The target is a DUF2087 domain-containing protein from Bacillota bacterium.

Target sequence: MMDLLRQELKDYMDSEDRLLVWPCGRRYRDLALEYIASKFETGRSYTLQEVNAIINRFHSFDQAAMLRSELFENGLLDCTSDGSEYWKVGP

Starting nanobody, numbered sequentially along the chain: QVQLVESGGGLVQAGGSLRLSCAASGFKDPVLRNYWYRQAPGKEREWVAAIIWILGTTEYADSVKGRFTISRDNAKNTVYLQMNSLKPEDTAVYYCYVPAGRSYWGQGTQVTVSA

This is the structural model for those sequences.
Amino acid sequence: MMDLLRQELKDYMDSEDRLLVWPCGRRYRDLALEYIASKFETGRSYTLQEVNAIINRFHSFDQAAMLRSELFENGLLDCTSDGSEYWKVGP
Amino acid sequence: QVQLVESGGGLVQAGGSLRLSCAASGFKDPVLRNYWYRQAPGKEREWVAAIIWILGTTEYADSVKGRFTISRDNAKNTVYLQMNSLKPEDTAVYYCYVPAGRSYWGQGTQVTVSA
């Protein structure tokens, strides 16, 4: 999975495995979200701060809140109603 | 209005096959992931299979690996579960599931595998 995601996204990434830009097209946005979701472990609980830290490691355009919202709206992460706990929708 | 409608369940003898379908409608955008879950009498609902549409990759619970295949037809907006070499332990209500901000579940389709 990781090699396929990196290959598909190669023109959107830097040498440090970070997304350089939020893509314009739907296909590459979906791939970008799957790429970021791949950095989360199934069966692990995360705080909001931990989620943002992971997202920030893998993109360089300062949009962690938007990316977190996209991950939730596309069913890749879920959270408690108060936002105190996040987890990967797995597997 | 979002709808998920399962079909294809039924009664089958052990060793037989069934193909379940899940027709989706009402989503604004194509969904990224589709799942199948099942719930046997007296047991909690358990995950069976997942498909990540954009990559065409699939994942399976250990209990069904090698026997079940999930697939998706984007033109029909329909997800399938091909179930081969069925066992009595596979008897359950099968649900399709789409997480997209909120959880969307189908109504379920009964699969009964007789010895």

Every structure and outcome here is a computed prediction, with no binding experiment behind it.

## Mutant 1

With the starting nanobody as our incumbent, Ile54Gln leaves predicted affinity near baseline. In CDR2, isoleucine packs against the target's helical Asp30 and Leu31. Glutamine keeps that packing and adds hydrogen bonds to Arg27 and Asp30, which perhaps only repay the cost of shedding water.

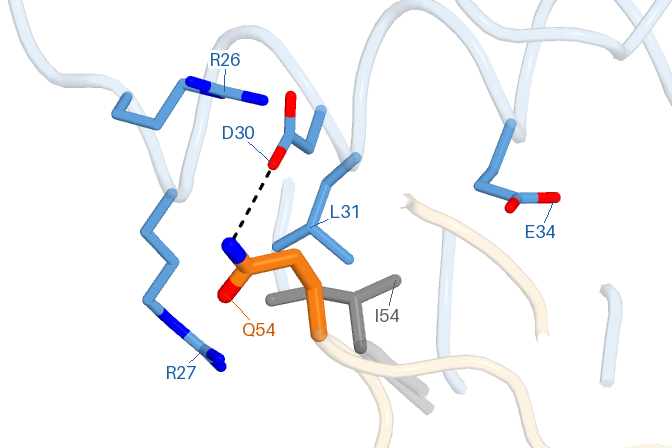
Ile54Gln near Arg27, Asp30 and Leu31, with the old side chain gray, the new one orange and target residues blue. The close-ups each come from a single predicted structure, whose polar contacts are dashed; the text counts only contacts that most of the models share.

## Mutant 2

After Asp29Tyr and Leu55Tyr, the binder is predicted to bind far more loosely. No reliable pose emerges. We give up CDR1's salt bridge to target Arg26 and enlarge a CDR2 residue resting on target Met1 and Leu5; either could be responsible.

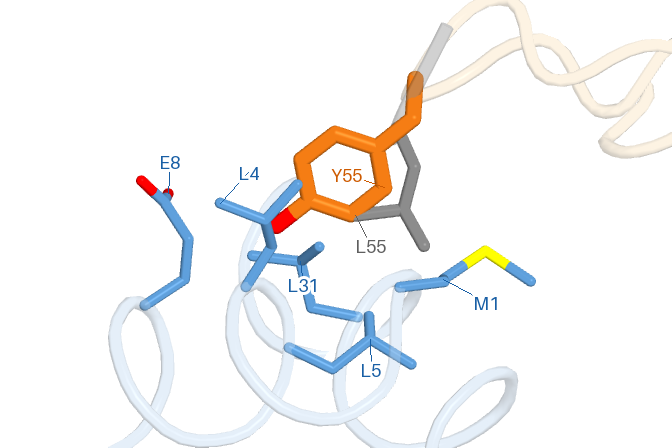
Leu55Tyr beside target Met1 and Leu5.

## Mutant 3

Next come Tyr35Asp, Ile54Arg and Leu55Met, and the predicted verdict is strongly destabilizing for binding. The model cannot place the binder confidently. Charges replace residues near the target's Val89 and Leu31, which may suit those nonpolar surfaces poorly.

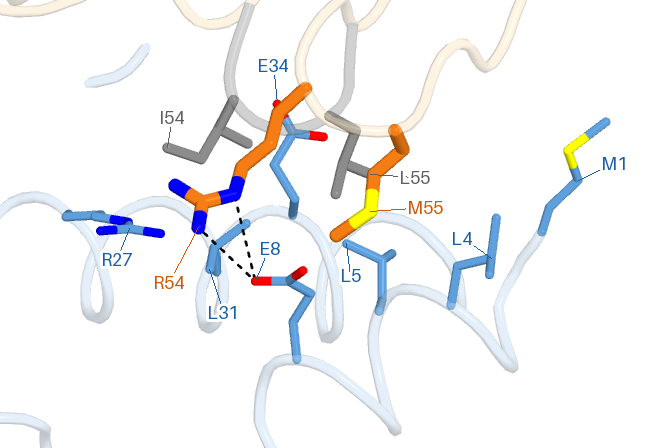
Leu55Met and Ile54Arg near target Leu5, Arg27 and Leu31.

## Mutant 4

For Ile52Leu with Glu59Arg, both in CDR2, the computed effect is very unfavorable. Ile52 lies against target Met1 and Glu34, while Glu59 only grazes Pro91. Without a credible pose, we cannot separate altered branching from charge reversal.

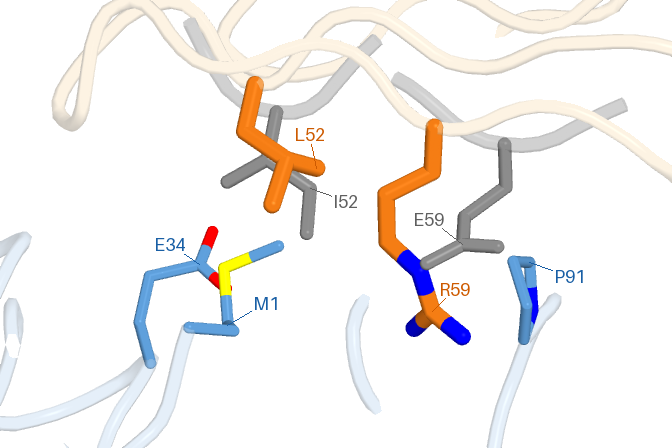
Ile52Leu and Glu59Arg with target Met1, Glu34 and Pro91.

## Mutant 5

Pro99Thr and Gly101Gln in CDR3 take predicted binding down against the incumbent. Threonine keeps proline's contact with target Gly75 but loses Val89. Glutamine loses glycine's backbone hydrogen bonds to target Phe72 and Glu73, suggesting that this close approach benefits from having no side chain.

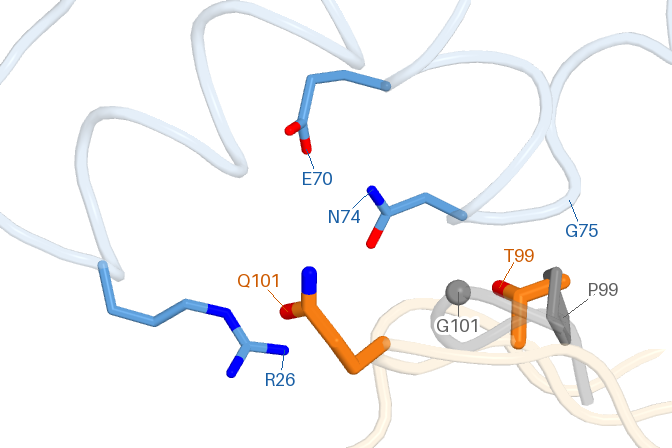
Gly101Gln and Pro99Thr near target Asn74 and Gly75, with the old binder laid onto the new pose.

## Mutant 6

Relative to the incumbent, Leu32Arg, Tyr35Trp and Ile54Leu sharply lower predicted affinity. The binding mode becomes uncertain. Leu32, in CDR1, normally nestles among target Asp30, Asn74 and Leu76, where a long, charged arginine may fit badly, though its companions could also contribute.

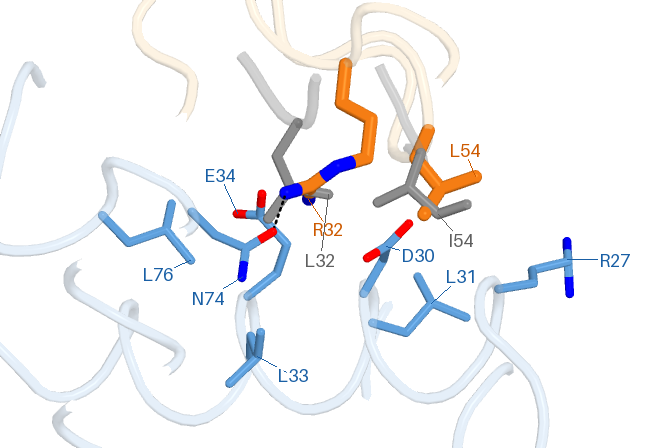
Leu32Arg and Ile54Leu near target Asp30, Leu31 and Leu76.

## Mutant 7

After Asp29Gln, Arg33Tyr and Pro99Asn, the model expects much looser binding. It finds no dependable pose. The nanobody gives up the charges that pair Asp29 with target Arg26 and Arg33 with target Glu34, a plausible cost, and also loses the proline against Val89.

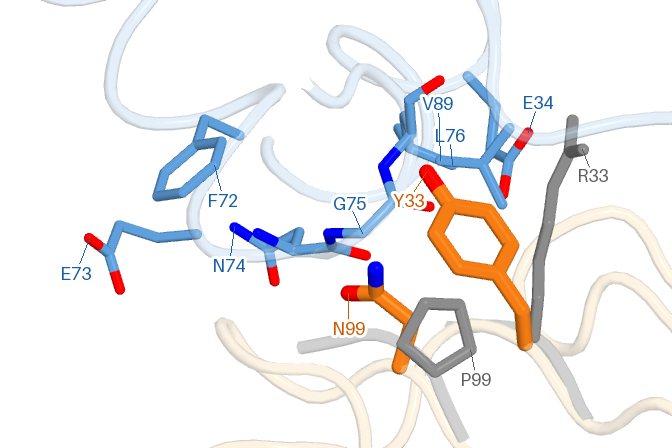
Arg33Tyr and Pro99Asn, laid onto the earlier pose, near target Glu34, Leu76 and Val89.

## Mutant 8

Now take Tyr35Met with Pro99Ser: the predicted verdict is neutral. The pose shifts, and methionine, where tyrosine made only glancing contact, takes over proline's packing on target Gly75 and Val89. Serine hydrogen-bonds to target Asn74. Gains and losses seem to balance, and the incumbent stays.

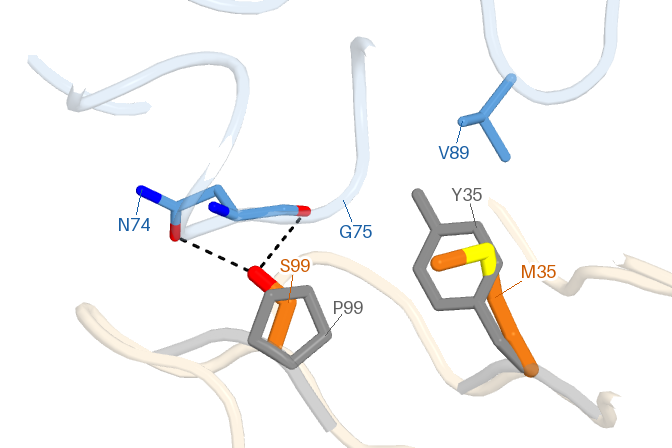
Pro99Ser and Tyr35Met near target Asn74, Gly75 and Val89, with the old binder laid onto the new pose.

## Mutant 9

For Pro30Leu, Leu32Val and Ala100Val, the computed effect on binding is severely unfavorable. No convincing complex forms. Replacing Pro30 may loosen the backbone that bonds to target Arg26, and Val32 may fall short of target Leu76. Ala100 had little contact to lose.

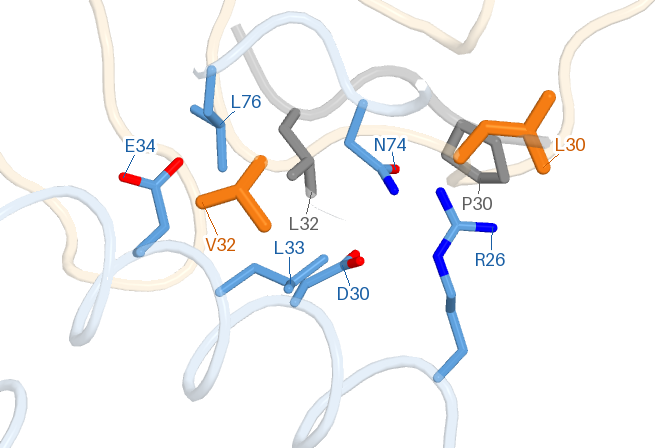
Leu32Val and Pro30Leu near target Arg26, Asp30 and Leu76.

## Mutant 10

Tyr35Phe and Ala100Gly leave predicted binding flat. Without the hydroxyl, the ring settles onto target Val89 and Gly90, while position 100 remains peripheral. Losing the bond from binder Gly101 to target Glu73 may offset that packing, and we keep the incumbent.

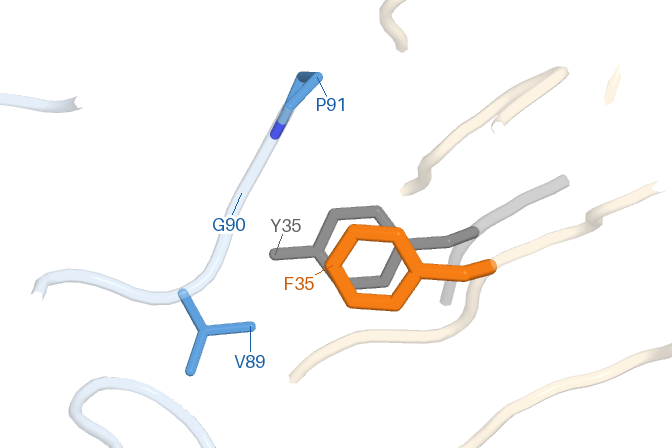
Tyr35Phe beside target Val89, Gly90 and Pro91.

## Mutant 11

Against the same baseline, Leu32Phe alone greatly lowers predicted affinity. The pose is no longer trustworthy. Both side chains are hydrophobic, so the site among target Asp30, Asn74 and Leu76 probably prefers leucine's size and shape to a rigid ring.

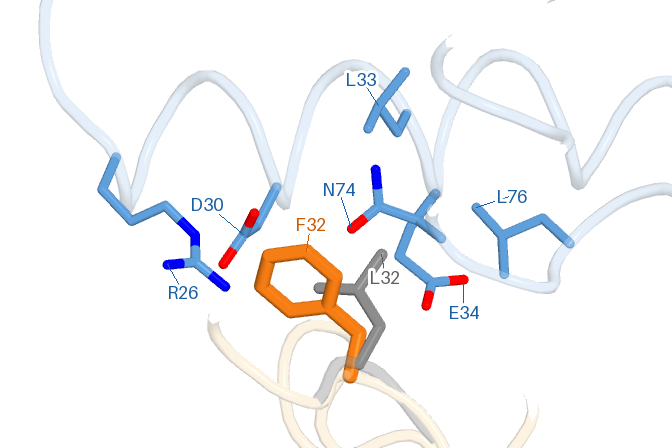
Leu32Phe, laid onto the earlier pose, among target Asp30, Asn74 and Leu76.

## Mutant 12

After Pro99Arg, the binder is expected to bind much as before. Arginine leaves target Val89, packs along Phe72, Glu73 and Gly75, and bonds to the Phe72 backbone. Binder Gly101 loses its own bond to Phe72, so this looks like an even trade, and the incumbent stands.

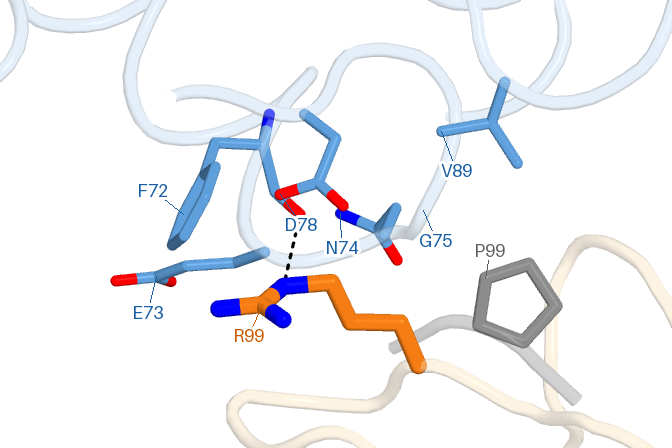
Pro99Arg near target Phe72, Glu73 and Gly75.

## Mutant 13

Here we have Leu32Ile, Tyr35Phe and Ile54Lys, with a predicted verdict of heavily destabilizing. The binder has no clear placement. Phe35 was tolerated earlier, so suspicion falls on altered branching against target Leu76 or the new charge beside target Arg27 and Leu31.

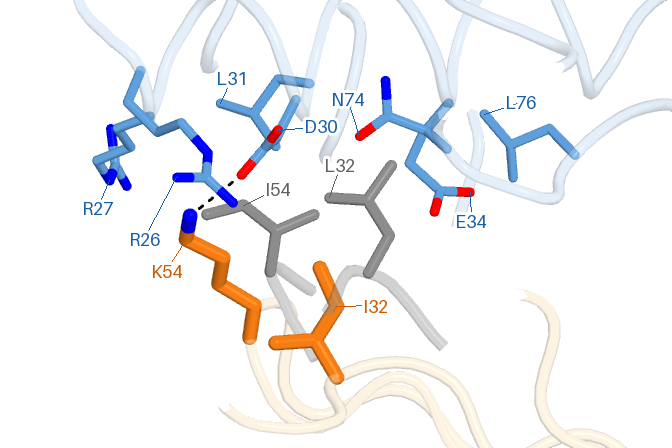
Ile54Lys and Leu32Ile near target Arg27, Leu31 and Leu76.

## Mutant 14

For Ile54Val, the computed effect on binding is favorable. Valine retains the packing on target Asp30 and Leu31 and gains a backbone hydrogen bond to Arg27, while binder Leu32 reaches target Leu33. Gln54 made that bond too, so the advantage may lie in a smaller nonpolar side chain seating better against the helix. This becomes the incumbent.

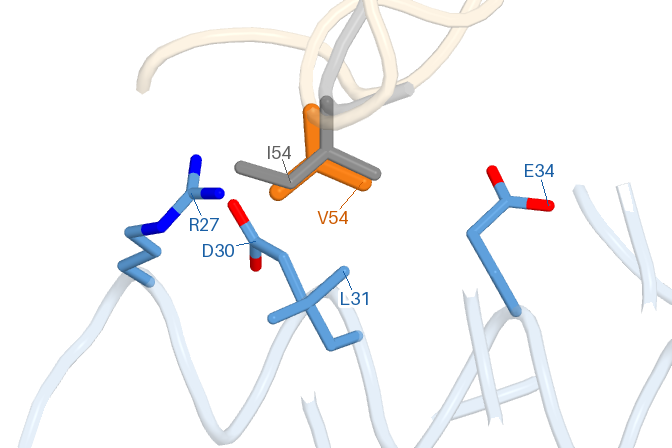
Ile54Val against target Arg27, Asp30 and Leu31.

## Mutant 15

Trp53Val and Pro99His move predicted binding up from the new incumbent. Histidine preserves proline's packing on target Gly75 and Val89, and its polar ring also packs against and hydrogen-bonds to Asp78, on a strand. Position 53 has no lasting contact either way, making histidine the likelier cause, though it is not tested alone. Both mutations carry forward.

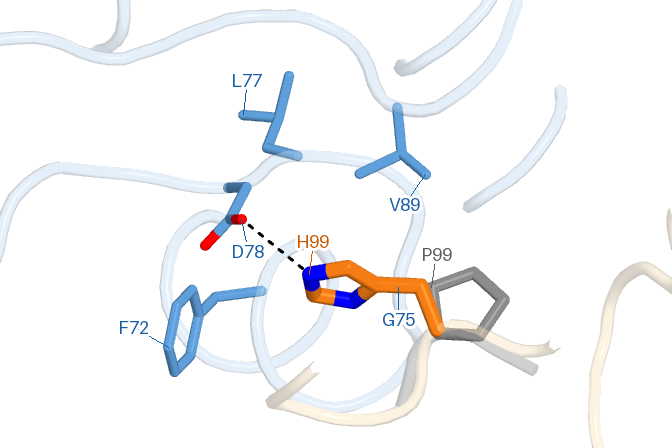
Pro99His with target Gly75, Asp78 and Val89.

## Mutant 16

With that incumbent as baseline, Thr57Val, Ala100Lys and Ser103Glu raise predicted affinity. Lysine hydrogen-bonds to target Asn74, which alanine only brushed, although binder Gly101 loses its bond to Phe72. Position 57 stays marginal near target Leu4, and 103 makes no stable contact. Lysine offers a possible explanation, but the credit is shared, and all three are kept.

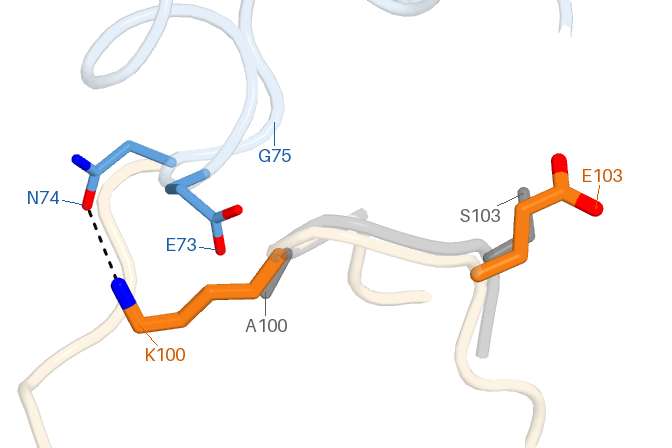
Ala100Lys and Ser103Glu, with target Glu73, Asn74 and Gly75.

## Mutant 17

After Arg33Asn, Tyr35Leu and Leu55Glu, predicted binding is far looser. The model settles on no firm pose. We lose the salt bridge to target Glu34 and the ring against Gly90, and put an acid by the hydrophobic Met1, Leu5 and Leu31. Any of these could hurt.

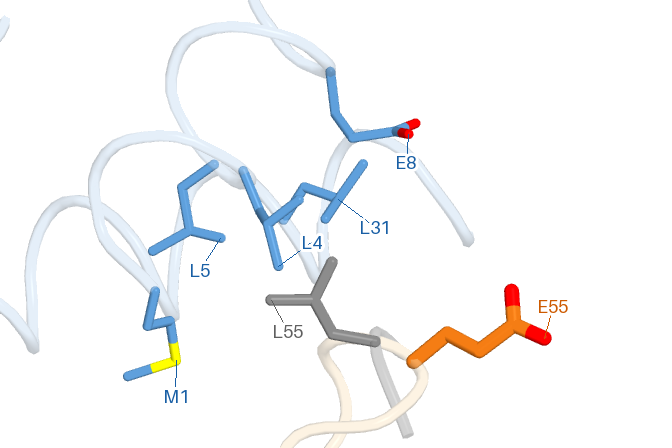
Leu55Glu, laid onto the earlier pose, near target Met1, Leu5 and Leu31.

## Mutant 18

We turn to Leu32Phe, Tyr35Arg and His99Asp, and the predicted verdict is strongly destabilizing. Phenylalanine keeps leucine's contacts here, and arginine bonds to the backbone of target Gly90 and Pro91. But aspartate loses target Asp78 and Val89, perhaps through repulsion between the acids, and binder Arg33 leaves target Leu76. New contacts evidently need not mean a better fit.

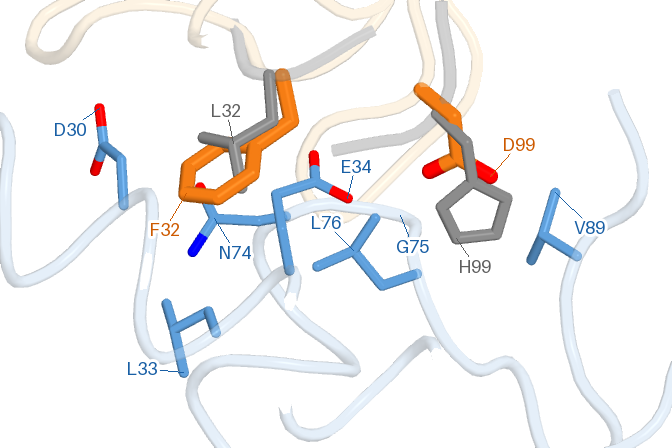
Leu32Phe and His99Asp near target Asp30, Gly75, Leu76 and Val89.

## What the predictions favor

The best design is mutant 16, carrying Trp53Val, Ile54Val, Thr57Val, Pro99His, Ala100Lys and Ser103Glu. Its modelled interface is confident, and its predicted binding is far better than the starting nanobody's.

Final sequence: QVQLVESGGGLVQAGGSLRLSCAASGFKDPVLRNYWYRQAPGKEREWVAAIIVVLGVTEYADSVKGRFTISRDNAKNTVYLQMNSLKPEDTAVYYCYVHKGREYWGQGTQVTVSA

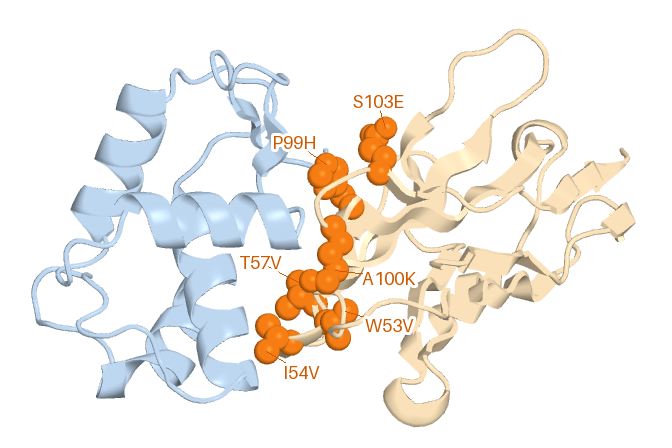
The final complex, with the target pale blue, the binder pale orange and side chains that differ from the start as orange spheres.

In CDR1, the predictions favor Leu32 among target Asp30, Leu33, Asn74 and Leu76, Arg33 paired with target Glu34, and Pro30 against target Arg26. Position 35 tolerates uncharged tyrosine, phenylalanine or methionine near the target's terminal loop, where framework Trp47 meets Pro91.

In CDR2, they favor aliphatic side chains: Ile52 and Leu55 over the target's Met1 region, and a compact Val54 against Asp30 and Leu31. In CDR3, they favor His99 reaching target Asp78 while covering Val89, Lys100 bonding to Asn74, and Gly101 close to the Glu73 backbone.

The clearest thing to avoid is an aromatic ring at 32. Charges at 35, 54 or 55, an acid at 99, and replacing Arg33 or Gly101 also accompany predicted losses, though only in combinations. Above all, the predictions favor adding polar contacts while keeping the existing packing intact.